Designing a minibinder against an Ecp2 effector domain protein

The target is an Ecp2 effector protein domain-containing protein from Eurotiomycetidae, and the sequence used may be one domain of it: MFNKVLFAAALIGFTLASPLPLDDKTPLARRASVPADDACMVKDAFGFNNVEVYATKESMPIDQVCGQGYLDNFRGRCGVISDWGCMFVDENVNKVEEKEKNEDRIMGAKMTFKTQVFCSASDIMAAMGAASAADGKKPSSCIESEKWMLP

The starting design is a minibinder of 71 residues: MKRFKVSELSPSQQKRMKKFWEEVLDNPEKLEKLQSGPFNVAIIKEDGKFYLYIYVVDGDDEEIVFEGELN

Folding the sequences together gives this model.
Amino acid sequence: MFNKVLFAAALIGFTLASPLPLDDKTPLARRASVPADDACMVKDAFGFNNVEVYATKESMPIDQVCGQGYLDNFRGRCGVISDWGCMFVDENVNKVEEKEKNEDRIMGAKMTFKTQVFCSASDIMAAMGAASAADGKKPSSCIESEKWMLP
Amino acid sequence: MKRFKVSELSPSQQKRMKKFWEEVLDNPEKLEKLQSGPFNVAIIKEDGKFYLYIYVVDGDDEEIVFEGELN
Repeated sequence: MFNKVLFAAALIGFTLASPLPLDDKTPLARRASVPADDACMVKDAFGFNNVEVYATKESMPIDQVCGQGYLDNFRGRCGVISDWGCMFVDENVNKVEEKEKNEDRIMGAKMTFKTQVFCSASDIMAAMGAASAADGKKPSSCIESEKWMLP
Repeated sequence: MKRFKVSELSPSQQKRMKKFWEEVLDNPEKLEKLQSGPFNVAIIKEDGKFYLYIYVVDGDDEEIVFEGELN
């Protein structure tokens, strides 16, 4: 027995949980910082993957459209990509606006998206290597936790 | 309702889920829907059986692109 209405209601019910506590006076809170080199995170989000990718300026030159070559390679490996985003970031992972005026602040590009769950860390790294302007440059592993680029 | 991770499925259930994804991605109409907006996925256990739901979200509206039993 099976009802699409019940499915939708169940999904809504879990989204009303209170958010985490906010503490604006944590004196030693870690600031977000970019990885030292190309990096990836692939995390199972209960039936799909949340993916975050960081590419240095060697891999993703700032004179190109953000993520140029990367999205096509991720689609080629994983079939479908949802919620795609790409931004050039400074050392604190803040978006850098007007990149032509602020090139010296840019450390690299942050890309975020969802994939189907069978798109593996190996697929993500292979796609990054294929897209990289730096001759196959890619991370040697992905992490399964979003803590490497904390806001 | 509790959602499950792929790792909580048996190897045979994972293989069936992978086959379902292959079928969805090979279907031009379903692929077009998944590319038209955000998609989501749920693995739900009901009456001792696991089910896969793949759906697209448009504001408050949800449209099921695929549903199937994983046993």

The site consists mostly of target loops, in three stretches: D44 to N49, G79 to D83, and K114 to F118. At the start, binder K5, V6, V41 and I43 meet the first stretch, and binder L25 and F39 meet the second. In the third, target F118 is surrounded by binder V6, M17, K18 and W21.

All structures and outcomes here come from a predictive model, and none is measured in an assay. Each variant is built on the best design so far, called the working design, and compared with it. Mutations are always in the binder.

1. L34Y with Q35E is strongly disfavored by the calculation. Both positions lie in helix 2, where L34 grazes target V80 and Q35 grazes target G79 and V80. The model cannot place the variant reliably, so there are no new contacts to read. A bulky ring or a negative charge may suit this uncharged loop poorly. The starting design remains the working design.

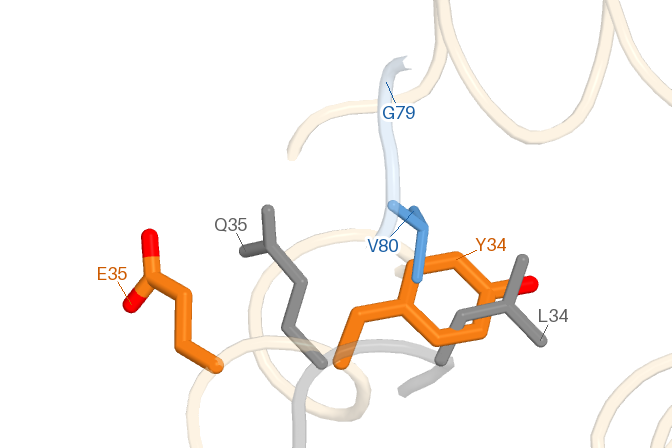
Q35E and L34Y beside target G79 and V80, with old side chains in gray, new ones in orange and target residues in blue. In every panel, a dashed line is a polar contact in that particular model; the text goes by what most predictions agree on, which may be fewer bonds.

2. F4Y with V41L gives a poorer predicted binder and is set aside. Position 4, in the N-terminal loop, only brushes target F46 and G47 with either ring. In strand 1, V41 rests against target G47 and F48, whereas L41 keeps only G47. Losing F48 may be the cost, even though binder W21 gains contact with target V80.

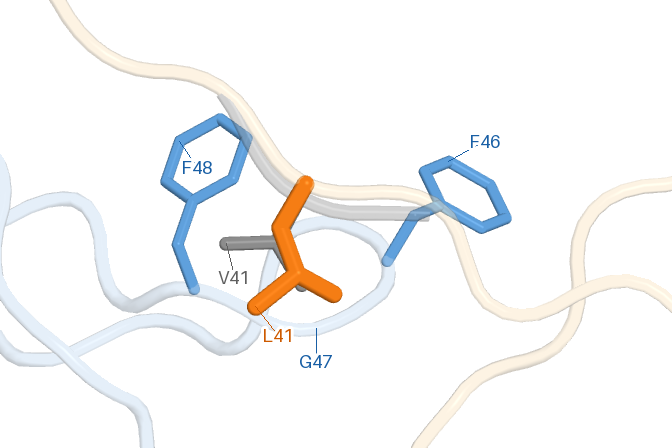
V41L with target F46, G47 and F48.

3. N40D with I64H leaves the prediction essentially unchanged. Position 40, in strand 1, lightly touches target F48 before and after, and position 64, in strand 3, has no lasting contact. Binder F39 picks up target K114 without evident benefit, and neither mutation is kept.

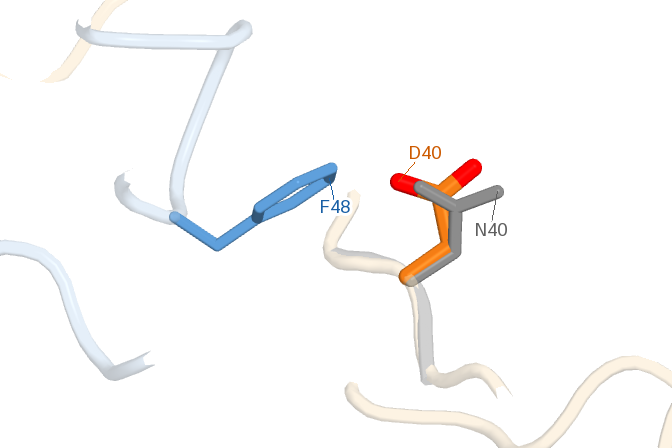
N40D near target F48, with the old binder laid onto the new pose.

4. K18D with E67A is far less likely to bind, by the model, and is dropped. K18, in helix 1, lies against target F118, while E67, in strand 3, makes no steady contact. No dependable complex emerges. Lysine offers an aromatic ring a long hydrocarbon stem and aspartate does not, which makes K18D the likelier cause.

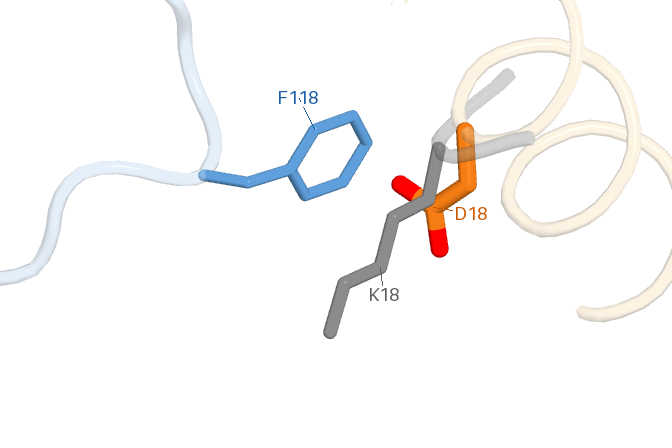
K18D with target F118.

5. Q14K with G37S is favored by the calculation. Position 14, in helix 1, only skims target F118, and loop position 37 only skims target S82, both before and after. Binder V6 loses its packing against F118. These contacts do not explain the gain. Both mutations enter the working design.

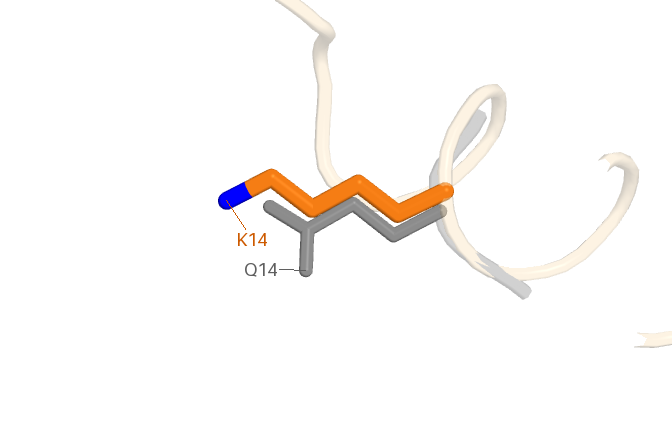
Q14K, with no target residue close enough to be drawn.

6. F4V with G59D makes a much poorer predicted binder and is discarded. V4 keeps a faint contact with target F46 but no longer reaches G47, and loop position 59 has no steady partner as either residue. The binder shifts, and its R3 gains a hydrogen bond to the backbone of target F46. Glycine permits turns that other residues strain, so G59D might act through the fold.

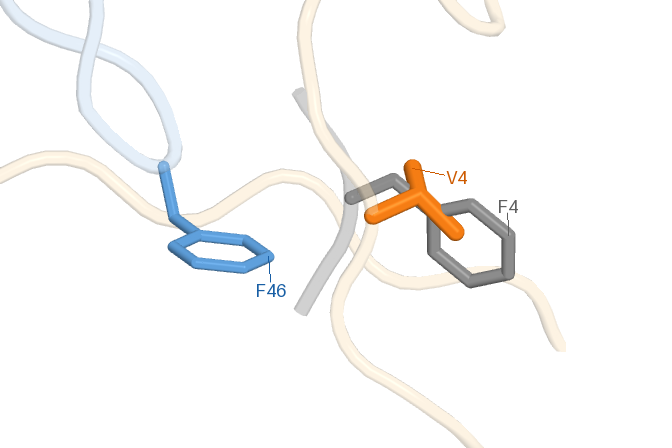
F4V near target F46, with the old binder superimposed on the new pose.

7. F4V with L25A is about as likely to bind as the working design, by the model. V4 drifts off the target. In helix 1, L25 covers target G79 and V80, while A25 reaches only G79. The binder resettles so that its W21 and L31 cover V80, which binder F39 leaves, and a backbone hydrogen bond to target S82 passes from F39 to binder L34. Neighbors seem to compensate for the smaller side chain. The working design stays as it is.

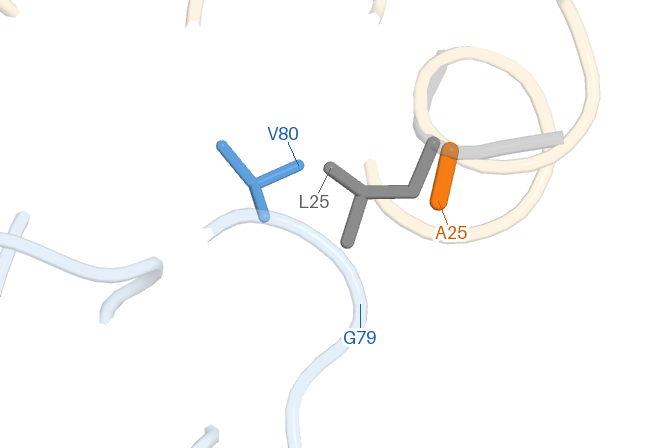
L25A with target G79 and V80, the old binder overlaid on the new pose.

8. F4V with D61N is disfavored by the calculation and is not kept. V4 again brushes target F46 without reaching G47, and position 61, in strand 3, forms no stable contact either way. Such small differences do little to explain the decline.

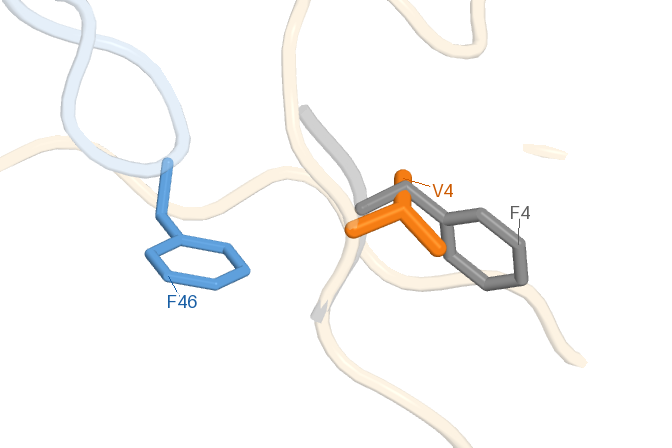
F4V beside target F46.

9. L34K with F39L yields a far poorer predicted binder, which is set aside. L34 sits at the edge of target V80. F39, in strand 1, lies against target V80, S82 and T115 and makes a backbone hydrogen bond to S82. The variant has no trustworthy placement. Either mutation could be responsible, although the parallel with variant 1 casts suspicion on replacing L34.

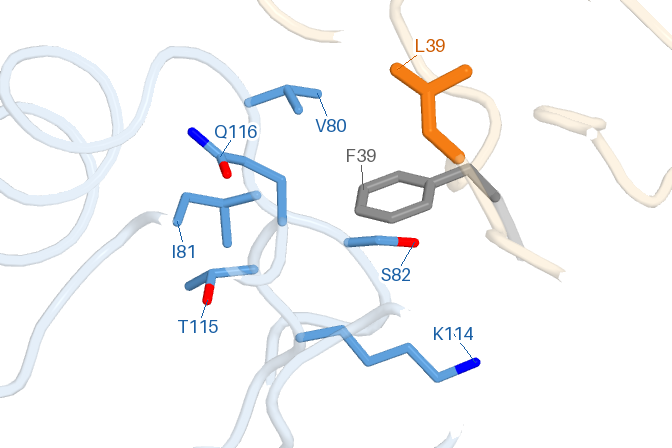
F39L with target V80, I81, S82, K114, T115 and Q116, the variant laid onto the earlier design's pose.

10. V6N with K18F gives a better predicted binder. In the N-terminal loop, V6 leans on target V117. N6 instead lies against target D44, pairs backbone to backbone with A45, and hydrogen-bonds to the backbone of G47 and F48. An amide can both donate and accept hydrogen bonds, which suits a loop with exposed peptide groups. F18 keeps the contact with target F118 and adds V117, plausibly a better nonpolar match than lysine. As the pose shifts, binder S7 bonds to target D44, binder W21 bonds to the target G47 backbone, binder M17 trades target F118 for G47, and binder L25 leaves target G79. The two mutations share the credit, and both are carried forward.

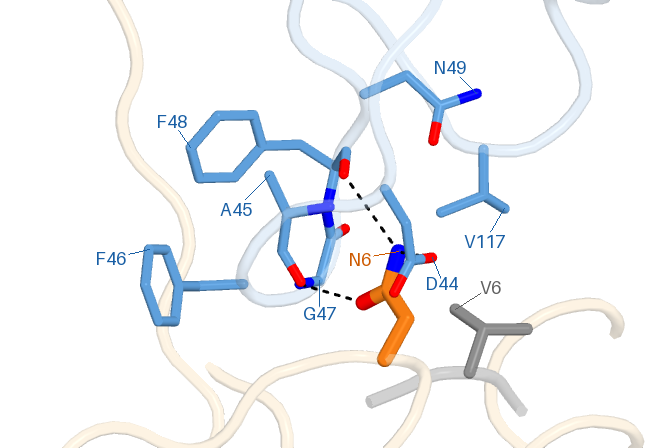
V6N with target D44 through N49 and V117.

11. N6V with E63I is heavily disfavored by the calculation. V6 rests on target G47 but makes none of the hydrogen bonds of N6, and position 63, in strand 3, has no regular contact before or after. The binder moves: its S7 loses target D44, and its M17 and I43 lose G47. This suggests that N6 helps hold its neighbors in register, and the working design keeps it.

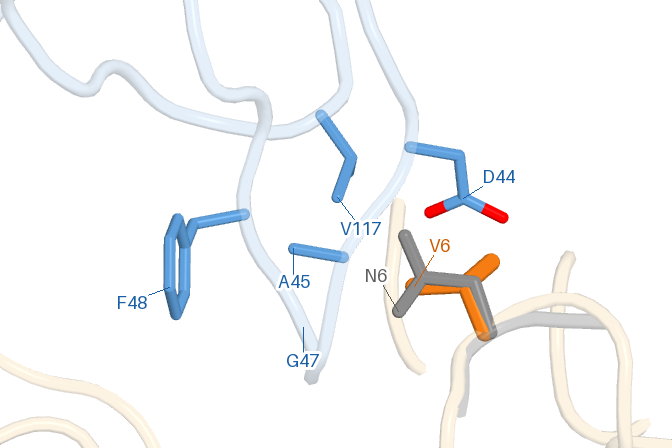
N6V with target D44, A45, G47, F48 and V117, the old binder laid onto the new pose.

12. L25P with F39D is, by the model, much less likely to bind, and is discarded. In the working design, L25 contacts target V80 and Q116, and F39 spreads over target V80, I81, S82 and T115. The model finds no convincing arrangement for the variant. Proline may disrupt helix 1, and aspartate may be costly to bury on this uncharged patch.

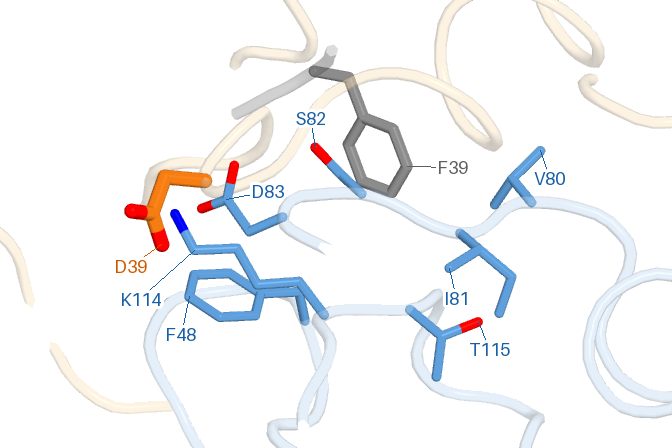
F39D with target F48, V80 through D83, K114 and T115, the variant superimposed on the earlier design's pose.

13. S7Y with F39S is roughly neutral in the calculation. S39 replaces the ring's packing with hydrogen bonds to target S82 and the I81 backbone, plus a backbone pairing with D83. Loop residue Y7 gives up the bond to target D44 and only grazes F46. In the shifted pose, binder E8 and L9 take over F46 from K5, binder W21 gains target V80, and binder N6 loses its packing on D44 and its pairing with A45. Gains and losses may cancel, and a ring at position 39 appears replaceable. Neither mutation is adopted.

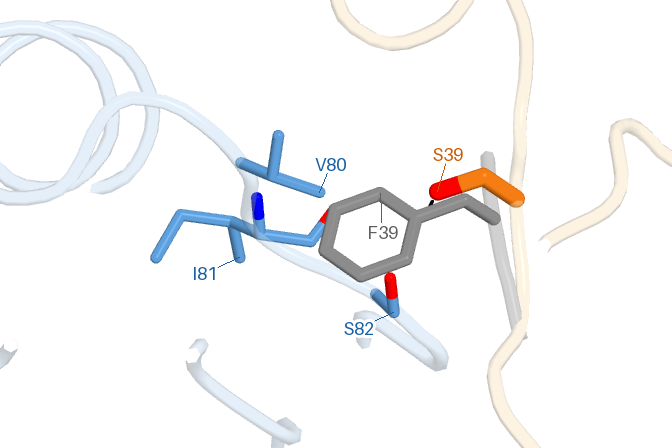
F39S with target V80, I81 and S82, the old binder overlaid on the new pose.

14. N6V with Q35D produces a much poorer predicted binder and is dropped. V6 touches target D44, G47 and V117 and makes a backbone hydrogen bond to D44, but the bonds to A45, G47 and F48 disappear. D35 exchanges glutamine's bond to the target G79 backbone for a salt bridge with target R75. Binder M17 and W21 also lose their hold on G47, and binder N40 loses a hydrogen bond to target K114. As in variant 11, removing N6 is a likely cause, and the salt bridge does not rescue the design.

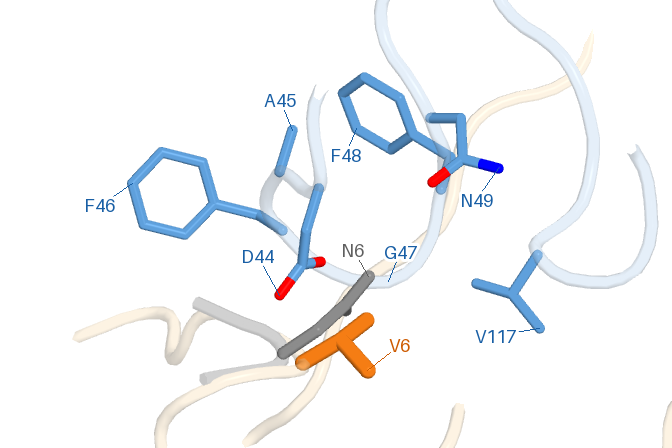
N6V with target D44 through N49 and V117.

15. N6G with F18I is sharply disfavored by the calculation, so the working design stands. G6 merely skirts target D44 through G47, without hydrogen bonds. I18 keeps target F118 but loses V117. Binder I43 comes away from target F46 and G47, while binder L25 gains F118 and binder F39 gains target K114. Both smaller residues give up contacts, so both may contribute.

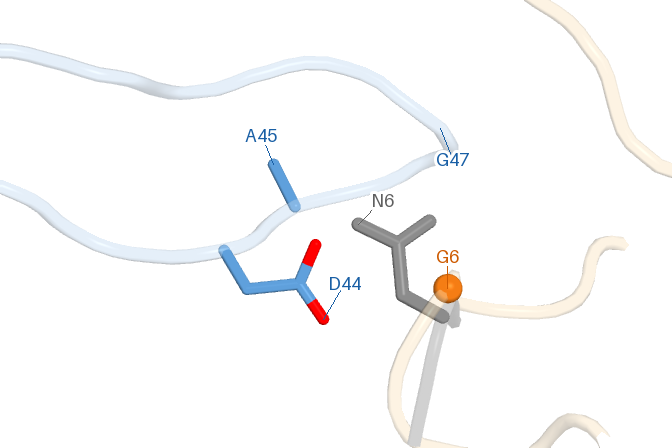
N6G with target D44, A45 and G47, the old binder superimposed on the new pose.

16. F4V with M17L is more likely to bind, by the model, and both mutations are kept. V4 brushes target A45 and F46 just as F4 does, and L17, in helix 1, sits against target G47 and V117 just as M17 does. Packing on target D44 passes from binder N6 to K5, and binder F39 leaves target T115. The contacts offer no clear reason for the gain. Since no earlier variant with F4V improves, the less flexible leucine may be what helps, but it is never tested alone.

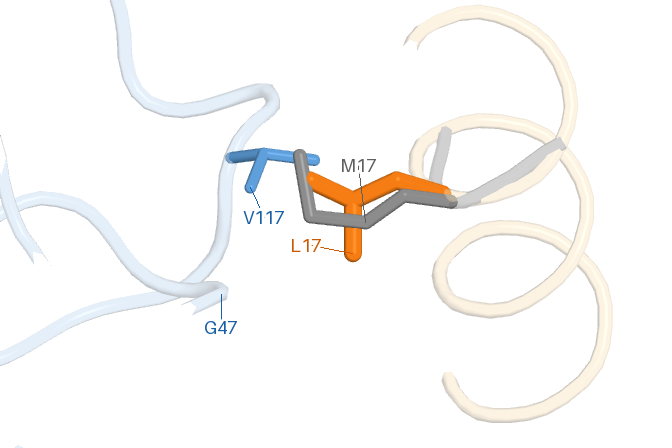
M17L with target G47 and V117, the old binder laid onto the new pose.

Variant 16 is the best design overall, carrying F4V, V6N, Q14K, M17L, K18F and G37S. It is a far better predicted binder than the start, and the model is confident in its interface.

Final sequence: MKRVKNSELSPSQKKRLFKFWEEVLDNPEKLEKLQSSPFNVAIIKEDGKFYLYIYVVDGDDEEIVFEGELN

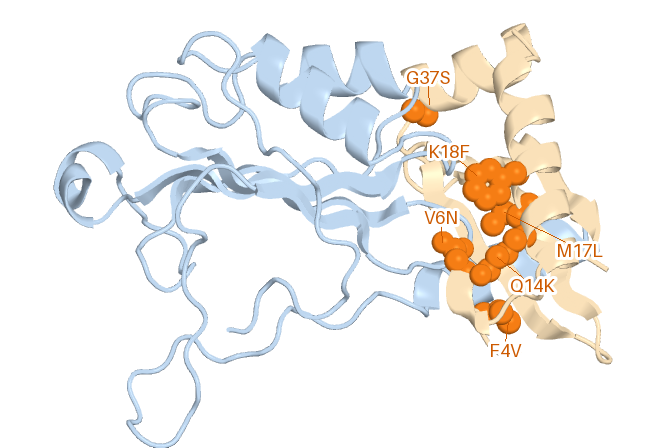
The whole final complex, with the target in pale blue, the binder in pale orange and side chains that differ from the start as orange spheres.

The predictions favor a binder that hydrogen-bonds to the backbone of the target loop from D44 to F48. Asparagine at binder position 6 does this, supported by binder S7 bonding to target D44, while binder R3, K5, V41 and I43 pack around the loop. Next to it, target V117 and F118 are best served by a nonpolar face on helix 1: leucine at 17, phenylalanine at 18 and tryptophan at 21, which also bonds to the target G47 backbone.

Around target V80, the favored design places the hydrophobic L25, L34 and F39, flanked by binder Q35 and N40, which bond to target G79 and K114 respectively. This region allows some exchange, since variants with alanine at 25 or serine at 39 hold level in a shifted pose.

The predictions argue against valine or glycine in place of N6, aspartate or isoleucine at 18, proline at 25, tyrosine or lysine at 34, an acidic residue at 35, leucine or aspartate at 39, and leucine at 41. Changes away from the interface, such as G59D, cannot be assumed harmless. Because every mutation comes paired with another, each of these preferences remains an inference.